# Fitting a minibinder to an AbiEii/AbiGii family protein

One arginine on this target reaches two distant stretches of the starting binder, hydrogen-bonding to a loop's backbone while pairing with a glutamate on a strand. It belongs to a Streptomyces nucleotidyl transferase of the AbiEii/AbiGii toxin family. All structures and binding outcomes here are computational predictions, a model's educated guesses rather than measured results.

The target sequence, possibly a single domain: MNVTDPASGTQSKVELVAEFHHHTPVESDLGPVLHRDDVAAGKTSALFTRAEVRDAIDVAGLLKVGYTREQLMELAAQNDAGFDRRMFADSLGRIQRYTDKQFAAYDVTPEEAAAIRGTLADWQQQLL

The 64-residue starting binder: MKKPINLYVNGKLVDPLGDLSFDKKLAKEGKKILKRILPQIRKEAKKYPDALIINVEVDLRPKQ

Predicted structure:
Amino acid sequence: MNVTDPASGTQSKVELVAEFHHHTPVESDLGPVLHRDDVAAGKTSALFTRAEVRDAIDVAGLLKVGYTREQLMELAAQNDAGFDRRMFADSLGRIQRYTDKQFAAYDVTPEEAAAIRGTLADWQQQLL
Amino acid sequence: MKKPINLYVNGKLVDPLGDLSFDKKLAKEGKKILKRILPQIRKEAKKYPDALIINVEVDLRPKQ
């Protein structure tokens, strides 16, 4: 569904999702917010199963904020019984097909896209 | 019990709490909009008792 902010006219997409979360949500002035480990688990699982350009961007972002490669894989494995390191390595390779134009749709520069591709390629090599 | 929120701004994941956000400016702007629309989102979410998580994607980019 779409929700419009009357003050700015900004439209936001809202999705109501039946995905399980393993950690207690964090209480805030927004009400409960998804625990960062469940966020990280969900995005790493999305990279594993779907391997879209946004998943590569988000997982690279999680590494930058302090998650390690091993932490992300452990979280994904706890969240998804089908998680497999060899299959995950294949997913890391699949994101290499995305062009600079596809990254630019998310305001990711060619330089940033090269860094993301390089990081995920190095991760793939580590797992092979 | 209220369903937890997960926030994306311009298609990218952000931390609405700000603690681990690598793009604090983007998270701050997205949070402002989220606060204004949240009551409507919470009201609508009551219609979906099987949903466990609310994903909100705020798009601050100009429309083309």

The binder's two strands pair with target backbone, its helix lies along the target's N-terminal stretch and a loop, and a long binder loop crosses the target's helices. Each variant is built on the working design, the best so far, and compared with it.

## The helix, the strands and the tail

I33A+Y48W+E57Q weakens the modelled interaction. In the binder's helix, alanine only grazes target D5, where isoleucine rested on D5 and T10. Tryptophan, in the following loop, meets target L16 as tyrosine did. On the second strand, glutamine keeps the backbone bond to target K13 but loses the salt bridge to target R54, which also lets go of binder G11. The lost charge pair is a plausible cause, though the edits cannot be separated.

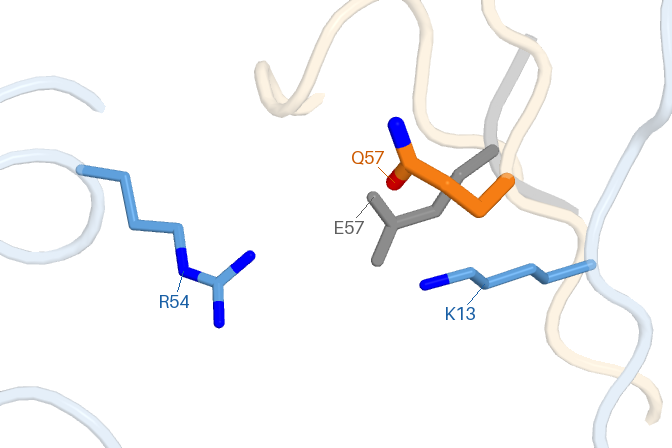
E57Q beside target K13 and R54, with the old side chain gray, the new one orange and target residues blue. Dashes in these pictures mark polar contacts in a single prediction; only those that persist from model to model count as bonds in the text.

R61F, in the binder's tail, leaves predicted binding about level and is not kept. Arginine donates a hydrogen bond to the backbone of target A105, while phenylalanine finds no lasting partner. That bond seems to be worth little.

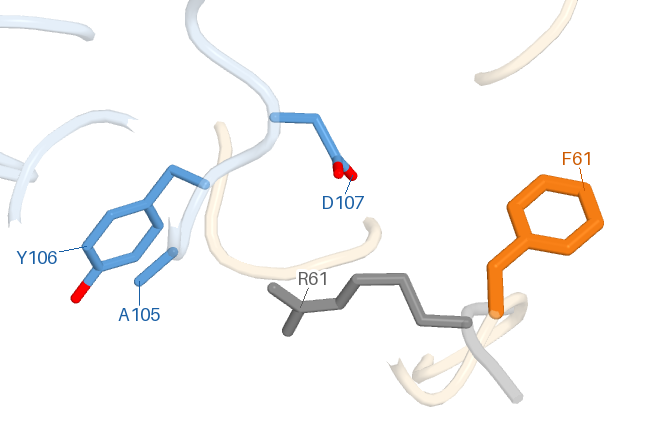
R61F with target A105, Y106 and D107.

P4A makes a better predicted binder and becomes the working design. On the first strand, proline touches target H21, P25, P32, V33 and L34, and alanine settles against just P25 and L34. Meanwhile binder K2 gains a backbone bond to target H21 and a salt bridge to E27, and binder R42 bonds to the backbone of target P32. Removing the rigid ring may let the strand seat more comfortably.

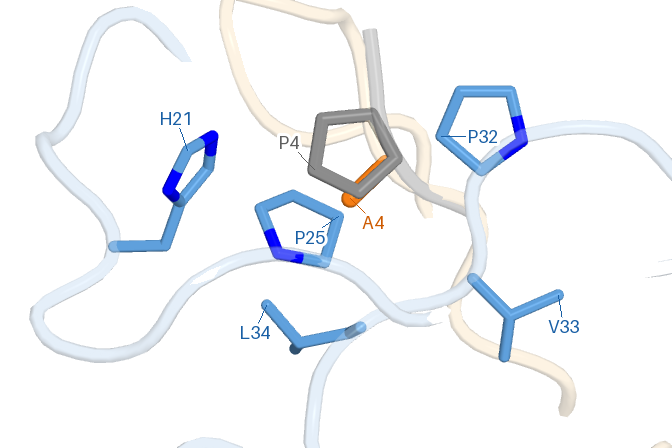
P4A among target H21, P25, P32, V33 and L34.

With L38I, the modelled interaction hardly moves, and leucine stays. Both isomers lean from the binder's helix onto target L30, so this greasy contact appears to accept either shape.

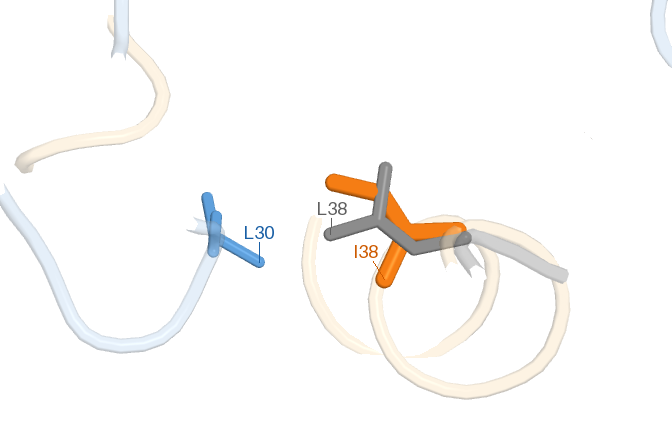
L38I next to target L30.

## The long loop and the first strand

L13D is less likely to bind, by the model, and is set aside. In the long loop, leucine lies against target V39 and D58, with its backbone bonded to D58. Aspartate gives these up and contacts target K43 instead. In this setting, the new contact apparently fails to make up for the nonpolar packing and the backbone anchor.

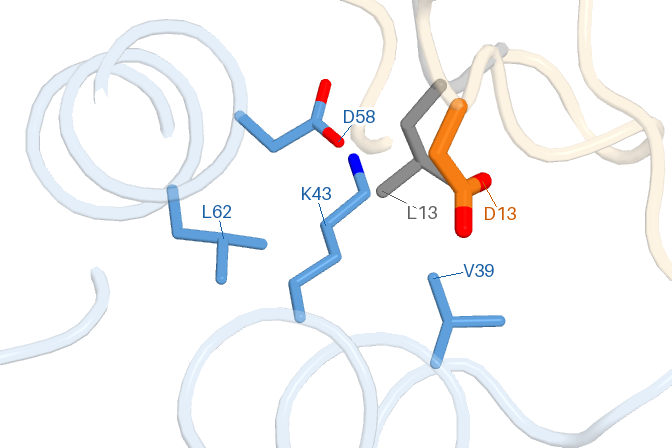
L13D with target V39, K43, D58 and L62.

L20A+F22Y+D50K strengthens the modelled interaction, and all three edits go forward. Binder L20 and F22, in the long loop, both rested on target V65. Now alanine touches target R36, while tyrosine lies across target I57, D58 and G61 and hydrogen-bonds to D58. Position 50, in the loop after the helix, stays at the fringe near target A18. Tyrosine is the tempting explanation, offering a ring for packing and a hydroxyl for the carboxylate, but it is not tested alone.

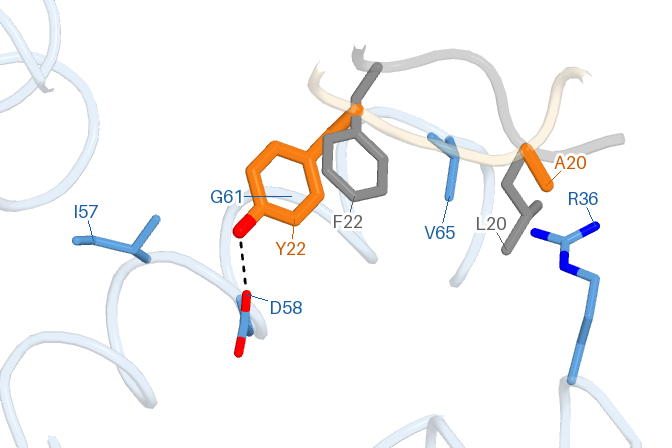
F22Y and L20A with target R36, I57, D58, G61 and V65.

A4V+D15Y gives a far poorer predicted binder. Valine adds target P32 to alanine's contacts. In the long loop, aspartate only skimmed target R36, whereas tyrosine bonds to target S28 and covers L30 and V33. Yet binder K2 loses its links to target H21 and E27, and binder I5 loses its backbone pairing with target L34. Extra bulk may be prying the first strand loose, though either edit could be responsible.

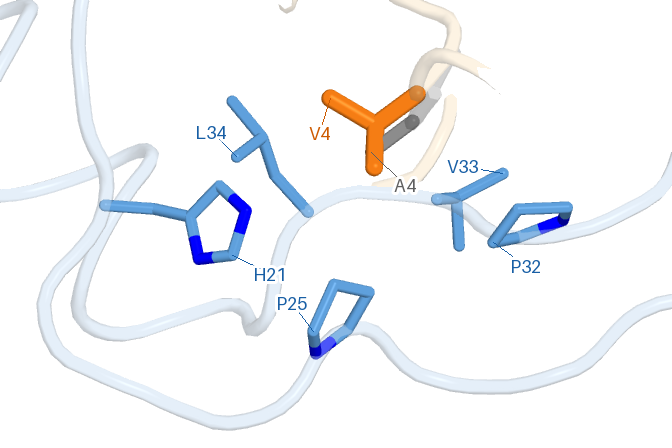
A4V among target H21, P25, P32, V33 and L34.

K3V lowers the predicted chance of binding. Just ahead of the first strand, neither lysine nor valine does more than brush target P32, so direct contacts do not explain the result. Farther off, binder Y22 loses target I57 and its hydrogen bond to D58, which hints at an indirect shift.

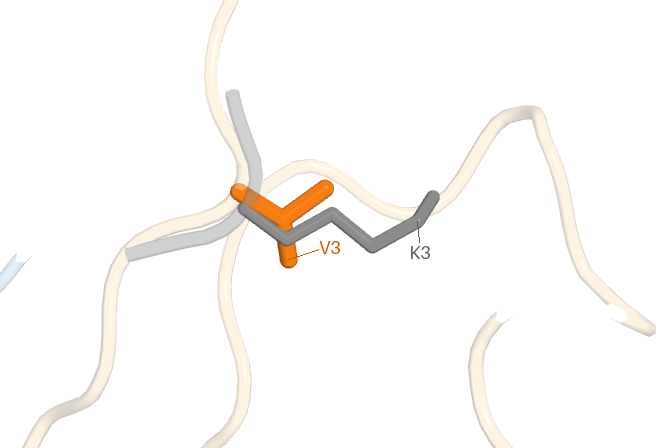
K3V, with no target residue close enough to draw.

L13D+L38I is more likely to bind, by the model, and becomes the working design. Aspartate gives up leucine's packing on target V39 and L62, but this time it keeps the backbone bond to D58 and forms a salt bridge with target R36. Isoleucine makes only glancing contact with target L30.

Separately, these edits were unfavorable and neutral. Now they come together, on a design that also carries L20A+F22Y+D50K. The remodelled loop may let aspartate reach the arginine, although a contribution from I38 cannot be excluded. An edit's value can depend on its surroundings.

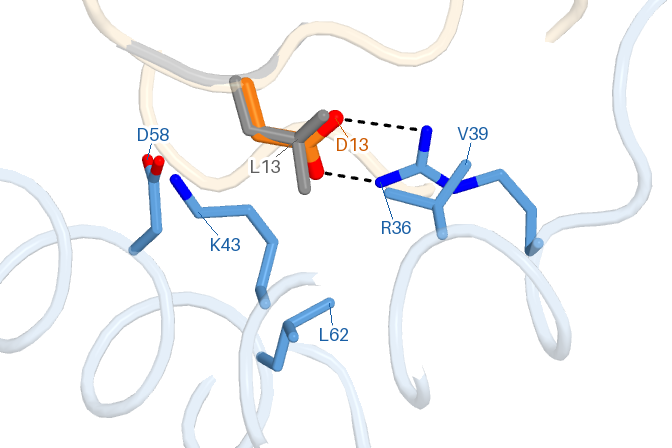
L13D with target R36, V39, K43, D58 and L62.

I33V makes no real difference to predicted binding and is not adopted. The shorter helix side chain still meets target D5 but no longer reaches T10, suggesting that the T10 contact is dispensable.

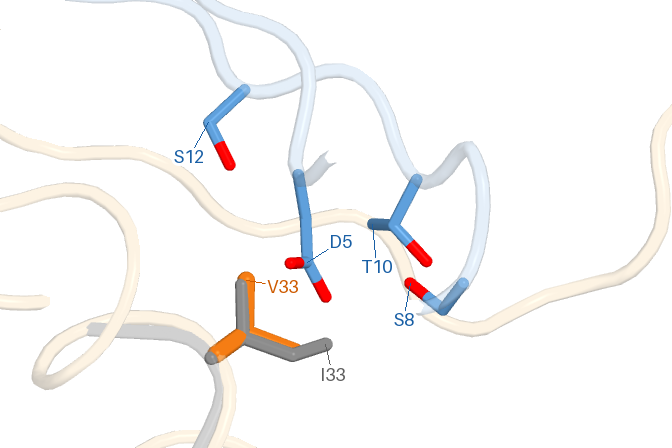
I33V with target D5, S8, T10 and S12.

V14K makes the modelled interaction much weaker. This long-loop valine scarcely reaches target R36, and lysine has no stable target partner. Its neighbors suffer, however: binder D13 loses its salt bridge to R36, and binder D15 loses contact with the same arginine. A positive charge between two aspartates may distract them or reshape the loop.

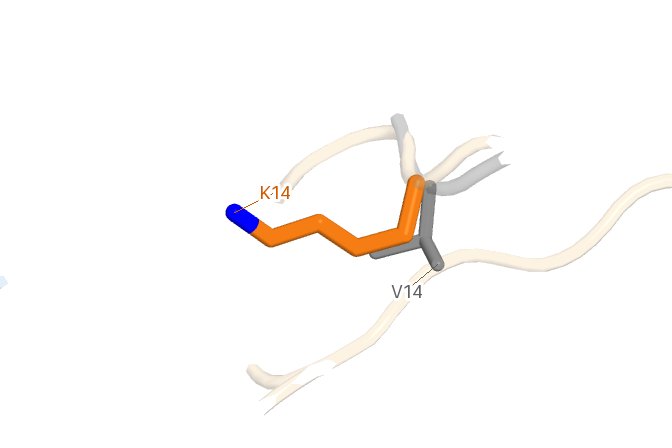
V14K, with no target residue near enough to show.

## The paired strands and the loops beside them

N6A improves predicted binding and joins the working design. Both side chains sit on the first strand against target L34. A methyl group may suit that leucine better than a polar amide, which is costly to shield from water. The contacts themselves change little at this position, so that remains an inference.

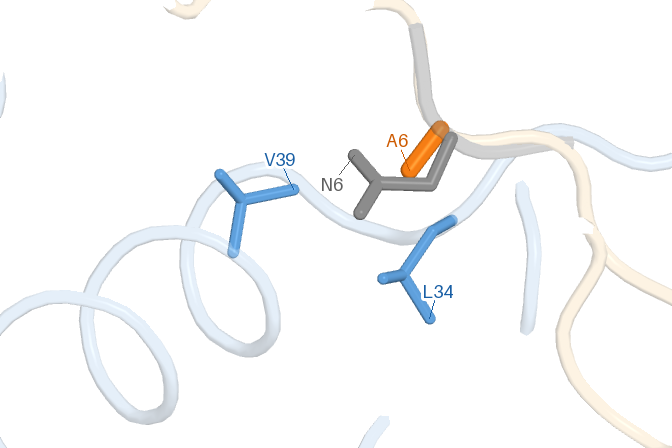
N6A beside target L34 and V39.

After I53A, the binder is less likely to bind, by the model. The second strand keeps its backbone pairing with target V17, but alanine cannot reach target E19 and L34 as isoleucine does. Binder K2 also loses its hold on target H21 and E27. The larger side chain probably fills space that helps seat both strands.

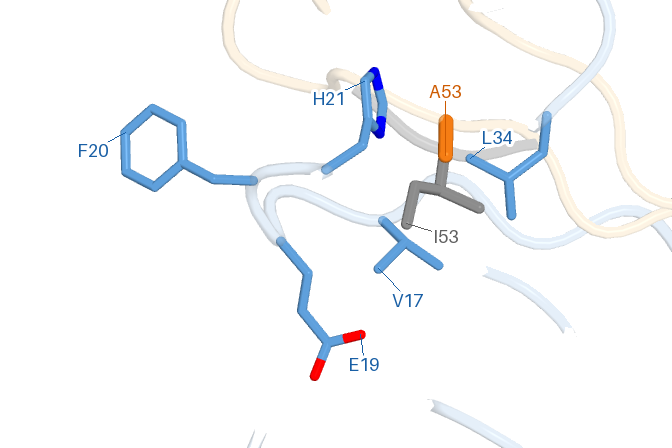
I53A with target V17, E19, F20, H21 and L34.

D13Y+A51F is a much poorer predicted binder. Tyrosine keeps the backbone bond to target D58 and lies against R36, V39 and L62, while the salt bridge to target R36 passes to binder D15. Phenylalanine, just before the second strand, extends alanine's contact with target L16 to V17 and A18. Binder Y22, though, comes away from target D58. Either new ring could be crowding the interface.

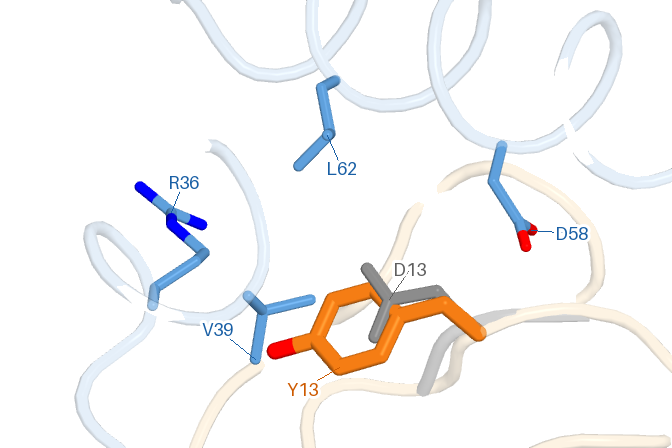
D13Y with target R36, V39, D58 and L62.

D13E+D15E sharply weakens the modelled interaction. Both charges are preserved, but each side chain grows by a carbon. Binder E13 moves to target V39 and K43, abandoning the R36 salt bridge and the D58 backbone bond, and binder E15 no longer touches R36. Binder Y22 loses target D58 as well. The loop seems to need the right reach as well as the right charge, at one or both positions.

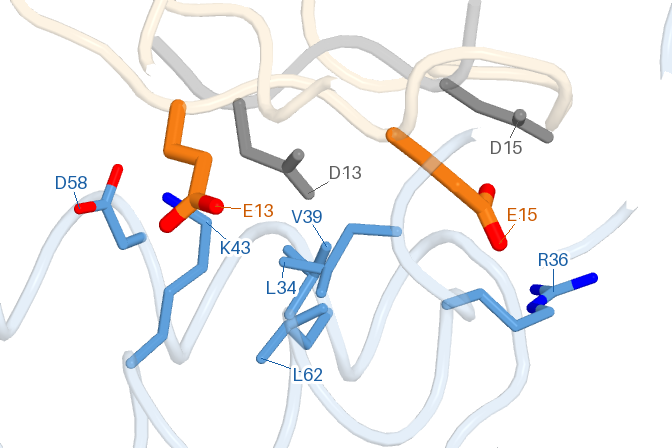
D13E and D15E with target L34, R36, V39, K43, D58 and L62.

## The edges of the interface

K63S leaves the binder about as likely to bind, by the model, and is not carried forward. This tail lysine bonded to target Q11 in the starting design, but in the working design it has no consistent partner, and neither does serine.

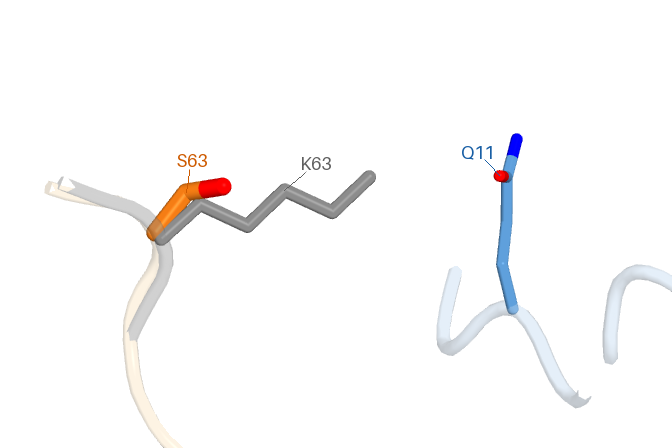
K63S near target Q11.

For Q40A, predicted binding is essentially unchanged, so glutamine stays. It reaches from the binder's helix to target V3, which alanine only brushes. Binder I37 and I41 also contact that valine, perhaps making the glutamine redundant.

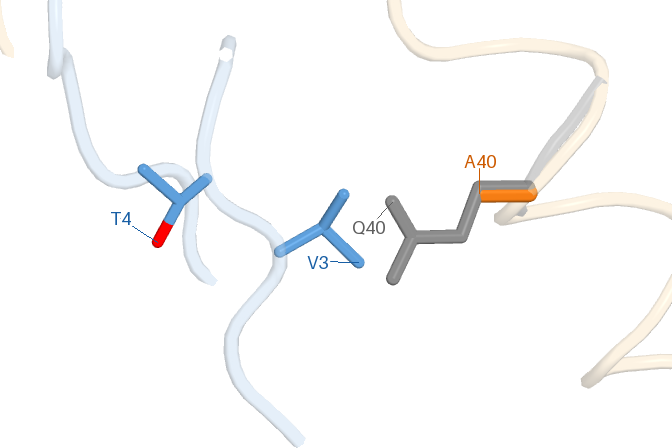
Q40A with target V3 and T4.

Q40E+A51M+L52I yields a poorer predicted binder. Glutamate still rests on target V3, and methionine spreads from target L16 onto V17 and A18. On the second strand, isoleucine keeps the backbone pairing with target V17 and the contact with E19, but trades F20 for H21. The contacts reveal no clear culprit, although both variants that enlarge position 51 fare worse.

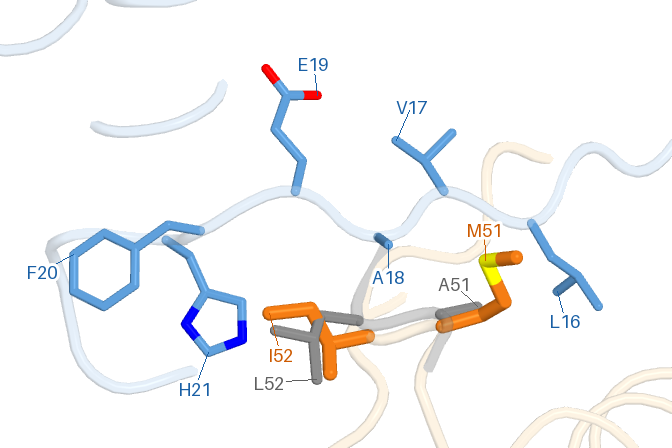
L52I and A51M with target L16, V17, A18, E19, F20 and H21.

## What the target asks of a binder

The best design carries P4A+N6A+L13D+L20A+F22Y+L38I+D50K. It is a far better predicted binder than the start, and the model is confident in its interface.

Its sequence: MKKAIALYVNGKDVDPLGDASYDKKLAKEGKKILKRIIPQIRKEAKKYPKALIINVEVDLRPKQ

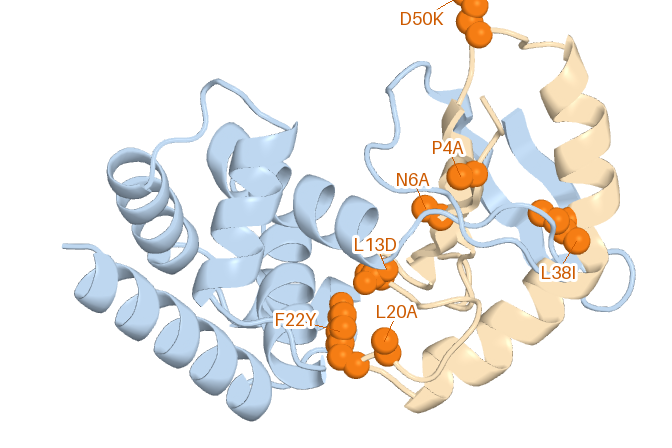
The whole final complex, with the target pale blue, the binder pale orange and the side chains that differ from the start as orange spheres.

The predictions favor a binder built on backbone pairing: binder I5 with target P32 and L34, and binder L52, I53, N55 and E57 along target V17, E15 and K13. Around target L34, they prefer small alanines at binder positions 4 and 6 and a larger hydrophobic isoleucine at 53. Binder K2 reaches target E27, and binder E57 supplies a negative charge for target R54.

Against the target's helices, the favored loop has a short acid at position 13 for target R36, valine at 14, aspartate at 15, and tyrosine at 22 for target D58. That aspartate at 13 is favored only in company with the other loop edits and I38. The binder's helix offers nonpolar side chains to target V3 and L30, with some latitude at positions 33, 38 and 40, and the tail tolerates the edits tried.

The predictions argue against lysine at 14, valine at 3 and alanine at 53. Longer acids at 13 and 15, and added bulk at 4, 13, 15 or 51, also look risky, though those edits appear only in combination. Above all, the model tends to disfavor new contacts that come at the expense of the strand pairing or the polar links to target R36 and D58.